# Reshaping a two-helix minibinder for Cse2/CasB

The target was the type I-E CRISPR-associated protein Cse2/CasB from Mycobacteriaceae: MTDTTTAGAERELTREQRFIRRLAAAHASRTIGALMNWHPGVIDARVIALTQDADETEYTPWGLTGKAFAVFHSGLRDVRYGYAGTGIGSWARRVDADPVAVERLIATLARAQTPLDLDRALTALARMNPRSPRFSPHWHTVLDELIGWADPTRRDQVRFTWARDYYTYTPPAATPGATGRGANDDC

The starting binder was a 66-residue miniprotein: NLTPGEAMLLDVMGNWKRALREVEARLAAGGNSGEEEAELEAARAMLRSNIATLQAIYDRVRRARQ

Predicted structure:
């Protein structure tokens, strides 16, 4: 046994980790509902409290993340946590929904000009069932991506990441007679 | 006649292509410090790589539809 005891008690959580923990606690206590009705530009004291660690310029990205978290977990008892690096583009790839509808959502996200554009598409994505019942995006990664999108100097890199990640699954190299890869992706 | 995904890929590539043209113009014009030139060359390399990545994806997606 190390003397460090080290546990999380000696290690300060980052503000992002505190936020995700706060969302999980609000979900467990059924007090996360203010986020379900929130939209970019709305000032709501309950949402401000949940996003209290955000810098002033980050309020909207944190609100969008919290809303997507709340919508995603609607009807779930347990909070889901994703694999690190699983962002919005990978998330869209993993939903079990009409492929045309999903393609429209990721295109809307990657072409979004305003936070309201993001809000609508992200909320729709969060309502879709994952292909695996245990799948979740990594909420810290989602937050980082939305913060990046809100910064005009980083936005195009975020859009690149979403577009690339959505198409990152490379189907197996063409097998004899295999065609219809695009149709297969439509599943 | 483009799918939403194809249109997305072209739009995102277009943003990078505009940025690449700006970087290439600055390199061609000269007058940059050694540090600035190194930064512009790194930016050019990154932009070319991102464009190539999206171009390869776009070409694959188009072929799968034909």

The site was formed by two helical stretches of the target, one carrying Arg104, Ala107 and Arg111, the other Asp156, Phe160, Arg164 and Tyr167. The binder laid its first helix across both and its second beside Phe160 and Tyr167. Throughout, residues numbered 100 or above belong to the target, and lower numbers to the binder.

Every structure and every effect on binding here came from computation, with no experiment behind it. Each design was built from the best so far, the parent sequence, and replaced it only if predicted to bind better.

## The ends and middle of the interface

The first design combined Pro4Ile, where proline rested against Arg104, with Thr53Met, where threonine met Phe160 and Arg164. Introducing them brought a steep decline in predicted binding. Both new residues kept those partners, while the binder's Met8 traded Ile106 for Arg111. That hints at a shifted first helix but hardly explains so large a loss.

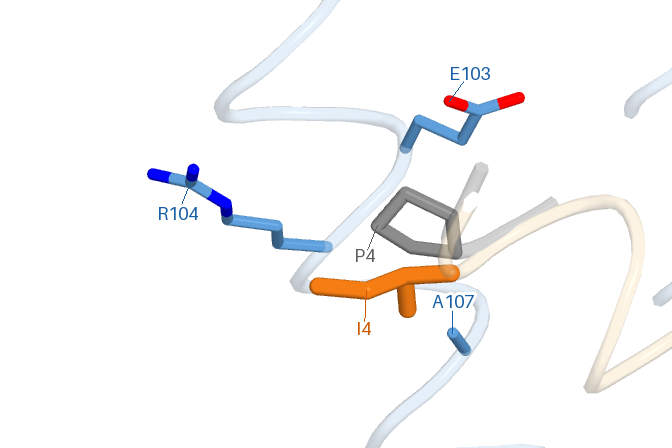
Pro4Ile near Glu103, Arg104 and Ala107, with the old side chain gray, the new one orange and target residues blue. In every panel, a dashed line is a polar contact in that particular model; the text follows the consensus of the predictions, so the two can differ.

Next, Pro4Ser replaced the same proline, and Val61Ile a valine touching Tyr167. Swapped into the parent sequence, they left predicted binding about where it was. Both contacts survived, suggesting that neither proline's ring nor valine's exact size was essential.

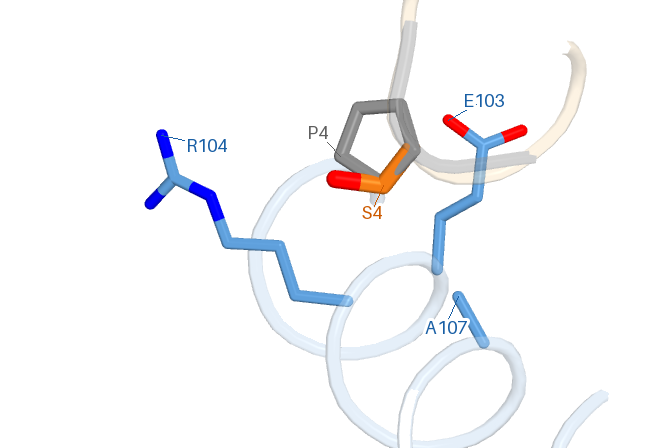
Pro4Ser beside Glu103, Arg104 and Ala107.

Val12Asp and Leu54Arg changed two residues flanking Phe160, with Val12 also reaching Arg159. Of parent and variant, the parent was by far the better predicted binder. The variant had no reliable placement on the target. Charges are costly to strip of water, and these probably suited the aromatic ring poorly.

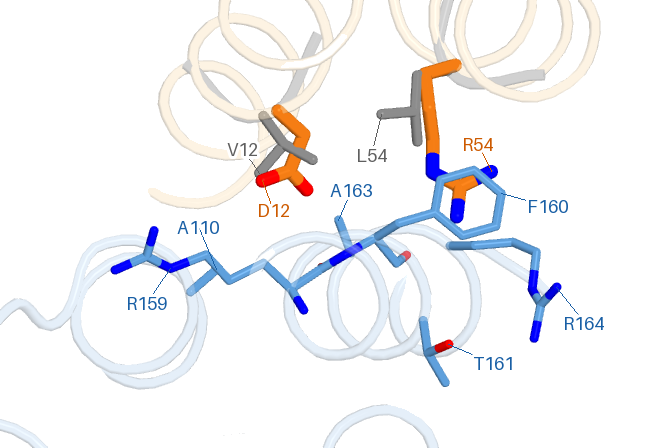
Val12Asp and Leu54Arg, overlaid on the parent's pose, around Arg159, Phe160 and Ala163.

Asn15Lys replaced a hydrogen-bond partner of Asp156, while Ile57Glu replaced a residue lying against Arg164 and Tyr167. Against the target, this design was predicted to perform far worse than the parent, and its position was uncertain. Each new charge had an opposite one nearby, but that may not have repaid the loss of isoleucine's nonpolar surface.

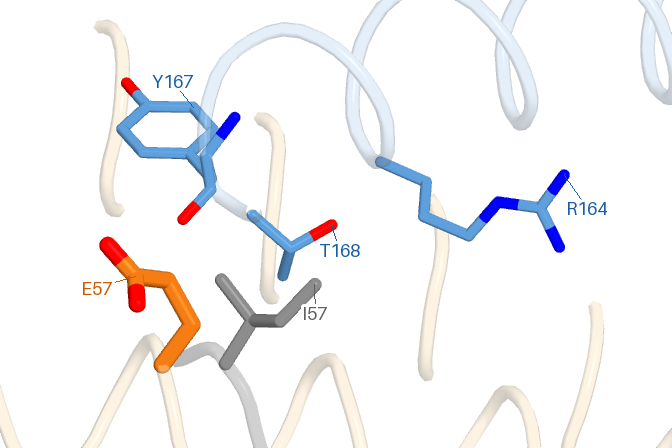
Ile57Glu near Arg164, Tyr167 and Thr168.

## Around Arg104 and the interface rim

Pro4Leu, next to Arg104, came with Glu6Gln, Ala7His and Ala64Ser. Glu6 had only grazed Tyr167, Ala7 had brushed Arg111, and Ala64 had no lasting partner. Together they produced a large drop in predicted binding. No trustworthy arrangement emerged, and those sparse original contacts do not reveal why.

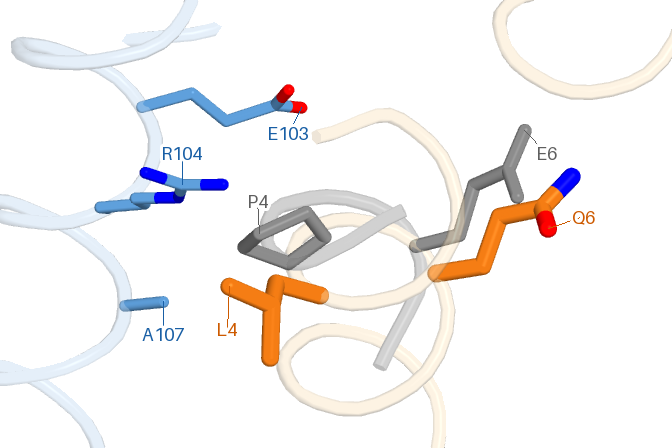
Pro4Leu and Glu6Gln, shown with Glu103, Arg104 and Ala107.

Pro4Asp changed the Arg104 contact again, this time with Asn15Ala, which removed the side chain hydrogen-bonded to Asp156. The pair boosted predicted binding, and this design became the parent sequence. Asp4 formed a salt bridge with Arg104, while Ala15 only skimmed Asp156. The charge pairing is a plausible reason, as is alanine's liking for helices, but neither substitution was tested alone.

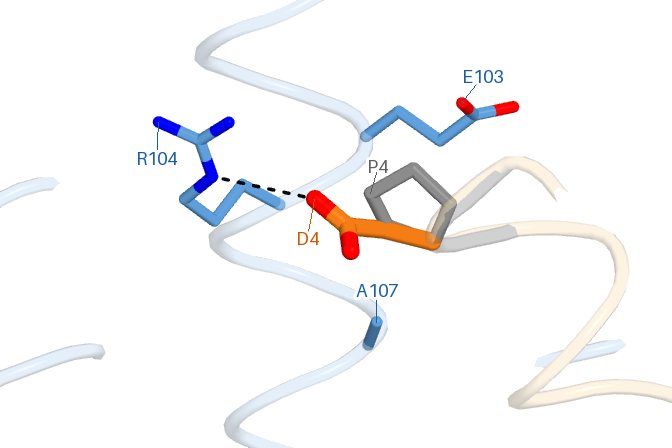
Pro4Asp alongside Glu103, Arg104 and Ala107.

Asn50Asp altered a neighbor of Phe160, and Arg60Leu a residue hydrogen-bonded to the backbone of Tyr167. Between this variant and its new parent, the prediction heavily favored the parent. The binding mode was unresolved. Leucine's side chain cannot make that hydrogen bond, and aspartate may have been uncomfortable beside the ring.

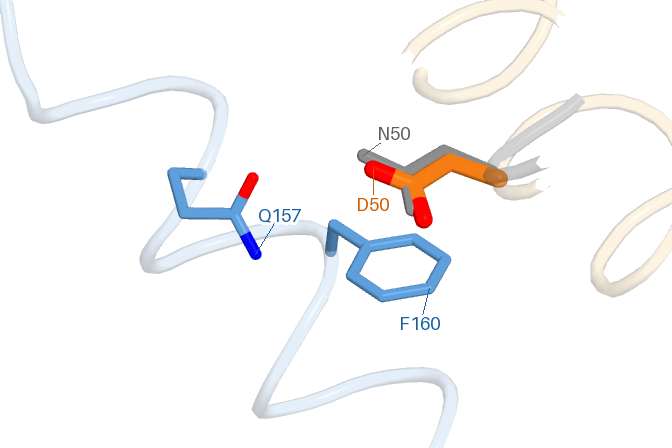
Asn50Asp near Gln157 and Phe160.

Thr3Val and Glu6Pro changed residues in glancing contact with Glu103 and Tyr167, respectively. This design fared far worse than the parent in the prediction. Val3 had no steady partner, and Pro6 brushed Glu103 and Tyr167. The binder's Arg65 gained a salt bridge to Glu103, but Asp4 lost Arg104 and Thr53 lost Arg164. Proline, lacking a backbone NH, may have distorted the start of the helix.

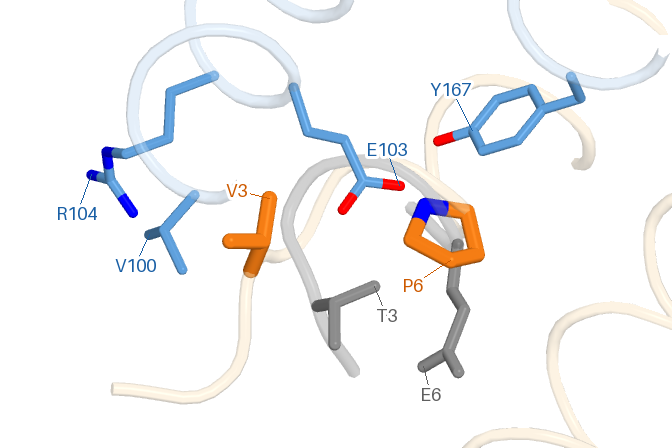
Thr3Val and Glu6Pro with Val100, Glu103, Arg104 and Tyr167.

## The surface between Ala107, Phe160 and Tyr167

Leu9Asn replaced a leucine against Tyr167, and Asp11Glu lengthened the salt-bridge partner of Arg111. Introducing both gave a sharp fall in predicted binding, with no dependable docked structure. Glutamate kept the charge, so a polar residue against the tyrosine ring is the more obvious suspect, though unproven.

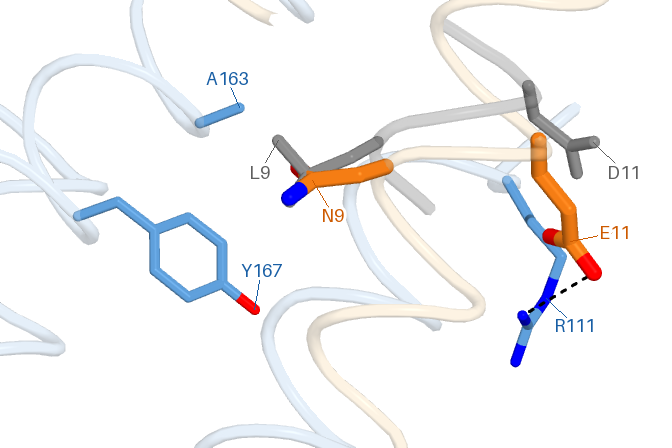
Leu9Asn and Asp11Glu near Arg111, Ala163 and Tyr167.

Met8Gly removed a side chain nestled among Ile106, Ala107, Ala110, Ala163 and Tyr167, while Leu9Met changed the adjacent Tyr167 contact. In the parent sequence, these substitutions severely impaired predicted binding. The model could not settle the binder in place. Glycine would leave methionine's hollow empty and could also loosen the helix.

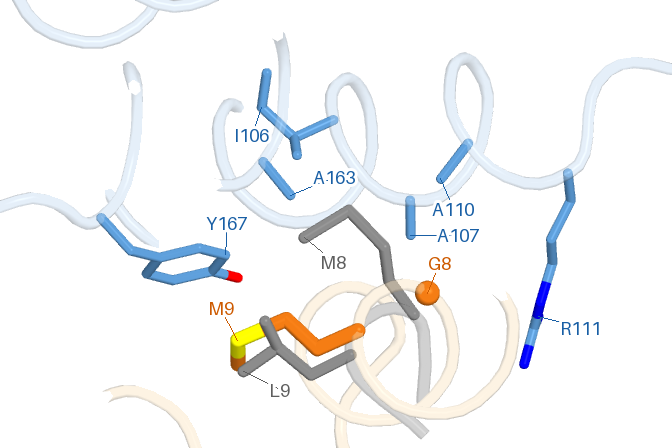
Met8Gly and Leu9Met among Ile106, Ala107, Ala110, Ala163 and Tyr167.

Met8Phe put a ring in that hollow, accompanied by Asp4Glu at the Arg104 salt bridge and by Ile57Val and Val61Leu, both at Tyr167 contacts. Of the two sequences, the parent was expected to bind much better. The variant's placement was unreliable. Rigid phenylalanine may not fit where flexible methionine did, though any of the substitutions could have contributed.

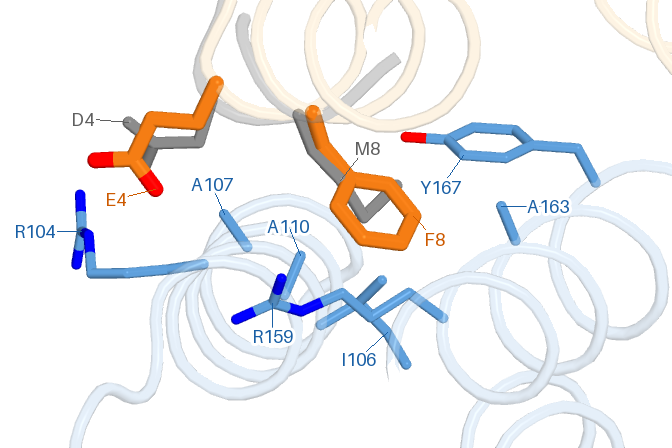
Met8Phe and Asp4Glu with Arg104, Ile106, Ala107, Ala163 and Tyr167.

Val12Leu and Leu54Ile reshaped the nonpolar pair flanking Phe160. Against the target, the variant's predicted performance was worse than the parent's. Ile54 still met Phe160, but Leu12 touched only Arg159. Thr53 also lost Arg164, although Asn50 gained a hydrogen bond to Gln157. Shape, as well as greasiness, seemed to matter around this ring.

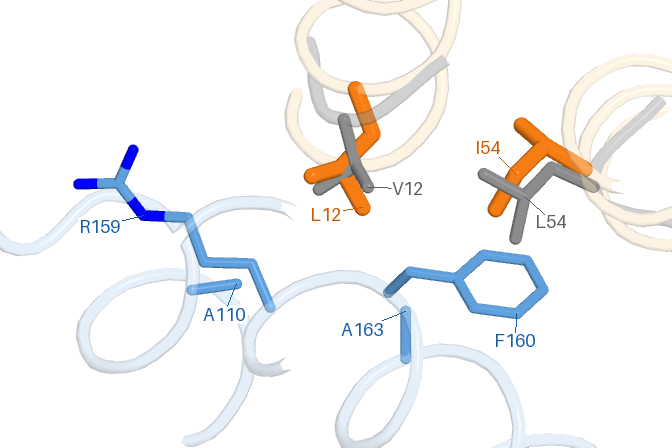
Val12Leu and Leu54Ile around Ala110, Arg159, Phe160 and Ala163.

## Position 4 and the Tyr167 flank

Asp4Thr took the charge from Arg104's partner, and Glu6Trp enlarged a residue at the fringe of Tyr167. What followed was a large decline in predicted binding, without a credible bound arrangement. Losing the salt bridge may have contributed, but uncharged proline and serine had both allowed docking, so tryptophan's bulk is also suspect.

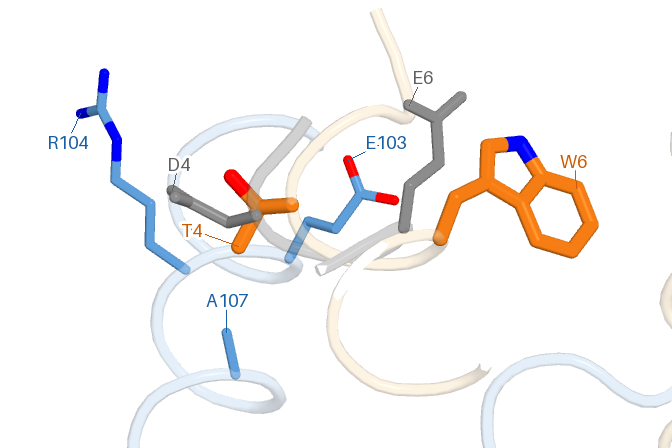
Asp4Thr and Glu6Trp, shown with Glu103, Arg104 and Ala107.

The next design joined Asp4Val at Arg104, Leu54Val at Phe160, Ile57Leu at Arg164 and Tyr167, and Arg60Glu at the Tyr167 backbone. Swapped in together, they greatly weakened predicted binding and left the pose in doubt. Valine could not keep the salt bridge, nor glutamate the hydrogen bond, and nonpolar contacts changed too, so the cause cannot be narrowed down.

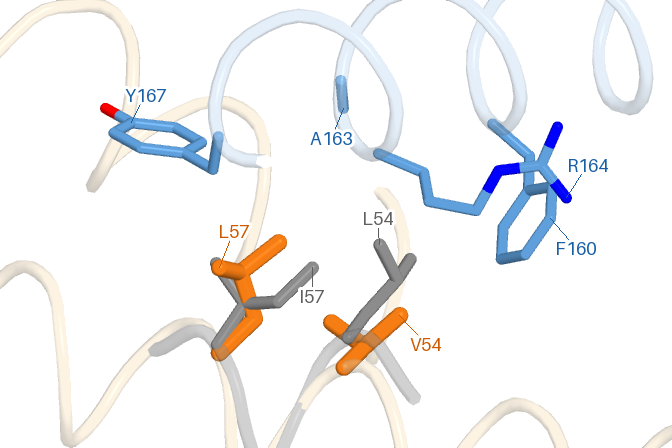
Ile57Leu and Leu54Val, overlaid on the parent's pose, near Phe160, Arg164 and Tyr167.

Asp4Asn neutralized the partner of Arg104, while Leu9Trp enlarged a contact with Tyr167. The better predicted binder was the parent, by a wide margin, and the variant found no convincing position. Asparagine cannot form a salt bridge, and tryptophan may have fitted the space beside the tyrosine less well than leucine.

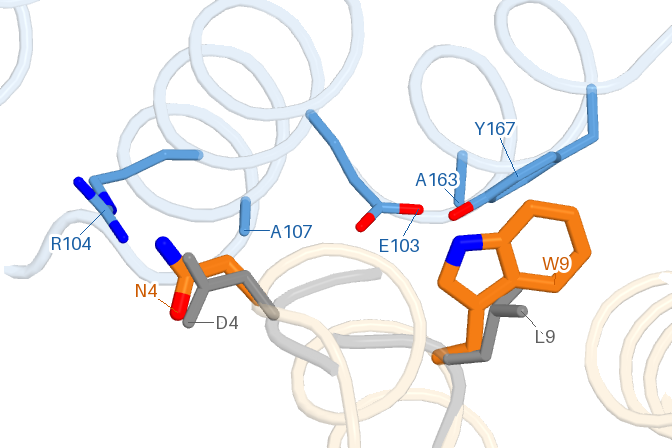
Asp4Asn and Leu9Trp, overlaid on the parent's pose, with Arg104, Ala163 and Tyr167.

Gly5Leu added a side chain where glycine skirted Glu103 and Tyr167. With it came Met8Ile in the hollow, Asn50Phe beside Phe160 and Val61Trp beside Tyr167. The design was predicted to perform far below the parent, and its docking was uncertain. Added bulk and a branched residue in the hollow may have kept the helices from seating.

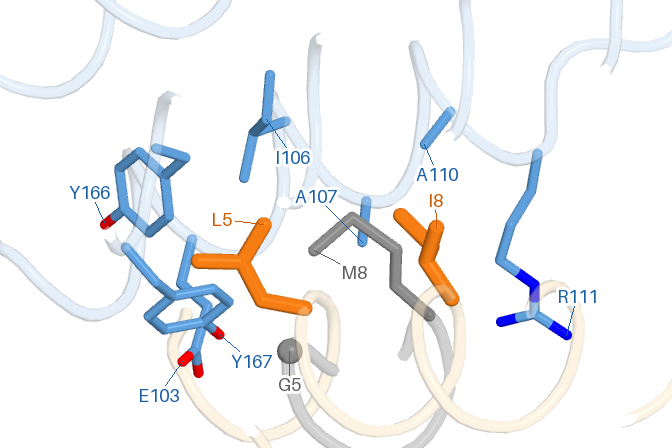
Met8Ile and Gly5Leu, overlaid on the parent's pose, near Glu103, Ile106, Ala110 and Tyr167.

## Arg111 and the edge near Asp156

Asp11Phe replaced the salt-bridge partner of Arg111, and Ala19Asn changed a residue with no regular target contact. Introducing them improved predicted binding, and both passed into the parent sequence. Phe11 lay against Arg111 and Arg159, Asn19 lightly touched Asp156, and Asp4 added a contact with Glu103. Aromatic rings can pair well with arginine's flat, charged end, which may have outweighed the lost salt bridge, though Asn19 could share the credit.

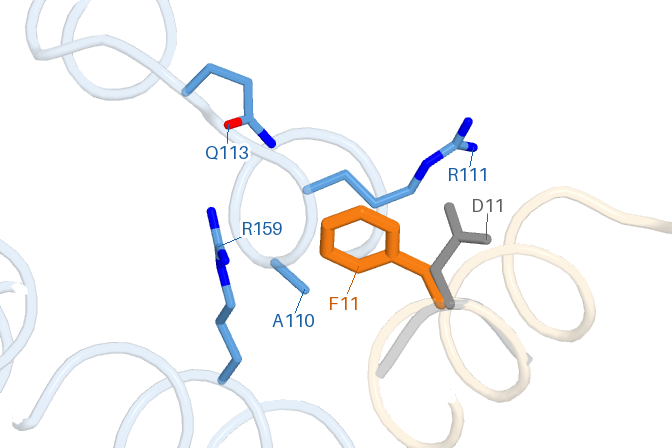
Asp11Phe among Ala110, Arg111, Gln113 and Arg159.

Trp16Leu trimmed a residue spanning Asp156, Gln157 and Phe160. It came with Met46Arg, at a position without a stable partner, Asn50Gln beside Phe160, and Thr53Leu against Phe160 and Arg164. Placed in the parent, the set strengthened predicted binding and was kept. Arg46 and Gln50 hydrogen-bonded to Gln157, while Leu16, Gln50 and Leu53 all met Phe160. Leu53 retained Arg164, and Ala15 settled against Asp156. Removing tryptophan may have opened Gln157 to polar partners, but the individual effects were not separated.

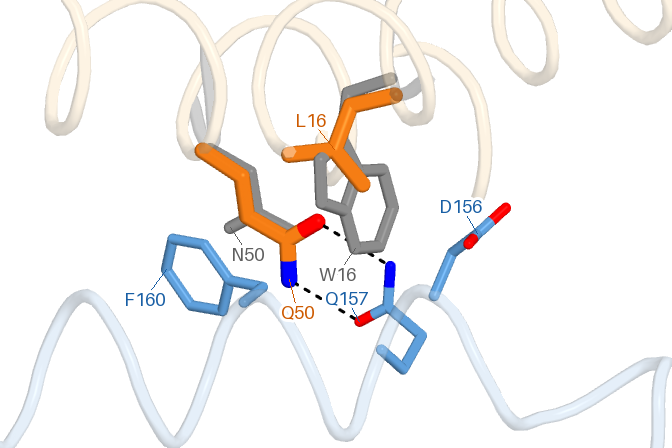
Trp16Leu and Asn50Gln near Asp156, Gln157 and Phe160.

## The assembled interface

That last design was the best overall, with a confidently modelled interface and far better predicted binding than the start. It carried Pro4Asp, Asp11Phe, Asn15Ala, Trp16Leu, Ala19Asn, Met46Arg, Asn50Gln and Thr53Leu.

Its sequence was: NLTDGEAMLLFVMGALKRNLREVEARLAAGGNSGEEEAELEAARARLRSQIALLQAIYDRVRRARQ

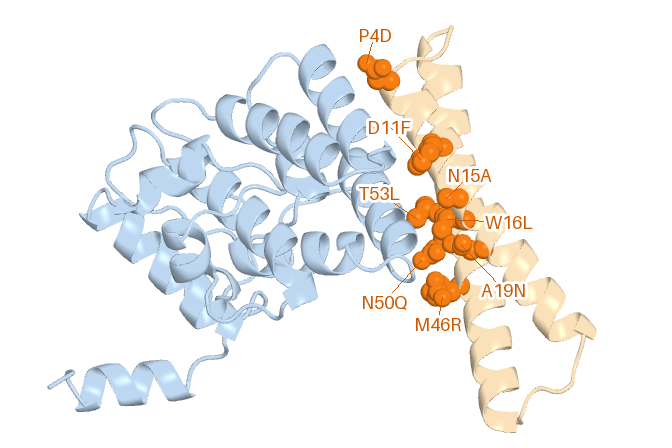
The final complex, with the target pale blue, the binder pale orange and side chains that differ from the start as orange spheres.

For this target, the predictions favored a closely fitted nonpolar center. Flexible Met8 filled the hollow by Ala107 and Ala163. Val12, Leu16, Leu53 and Leu54 surrounded Phe160, while Leu9, Ile57 and Val61 lined Tyr167.

Around that center, they favored a short acidic side chain at position 4 for Arg104, an aromatic ring at 11 for Arg111 and Arg159, and a small residue at 15. Hydrogen-bond donors suited the edge, with Asn19 bonding to Asp156 in the final model, and Arg46 and Gln50 to Gln157.

The predictions disfavored designs with charged or polar replacements at 9, 12, 54 or 57, any tested replacement of Met8 or Arg60, tryptophan beside Tyr167, or proline at 6. Because substitutions always came in groups, these preferences are inferences about each position.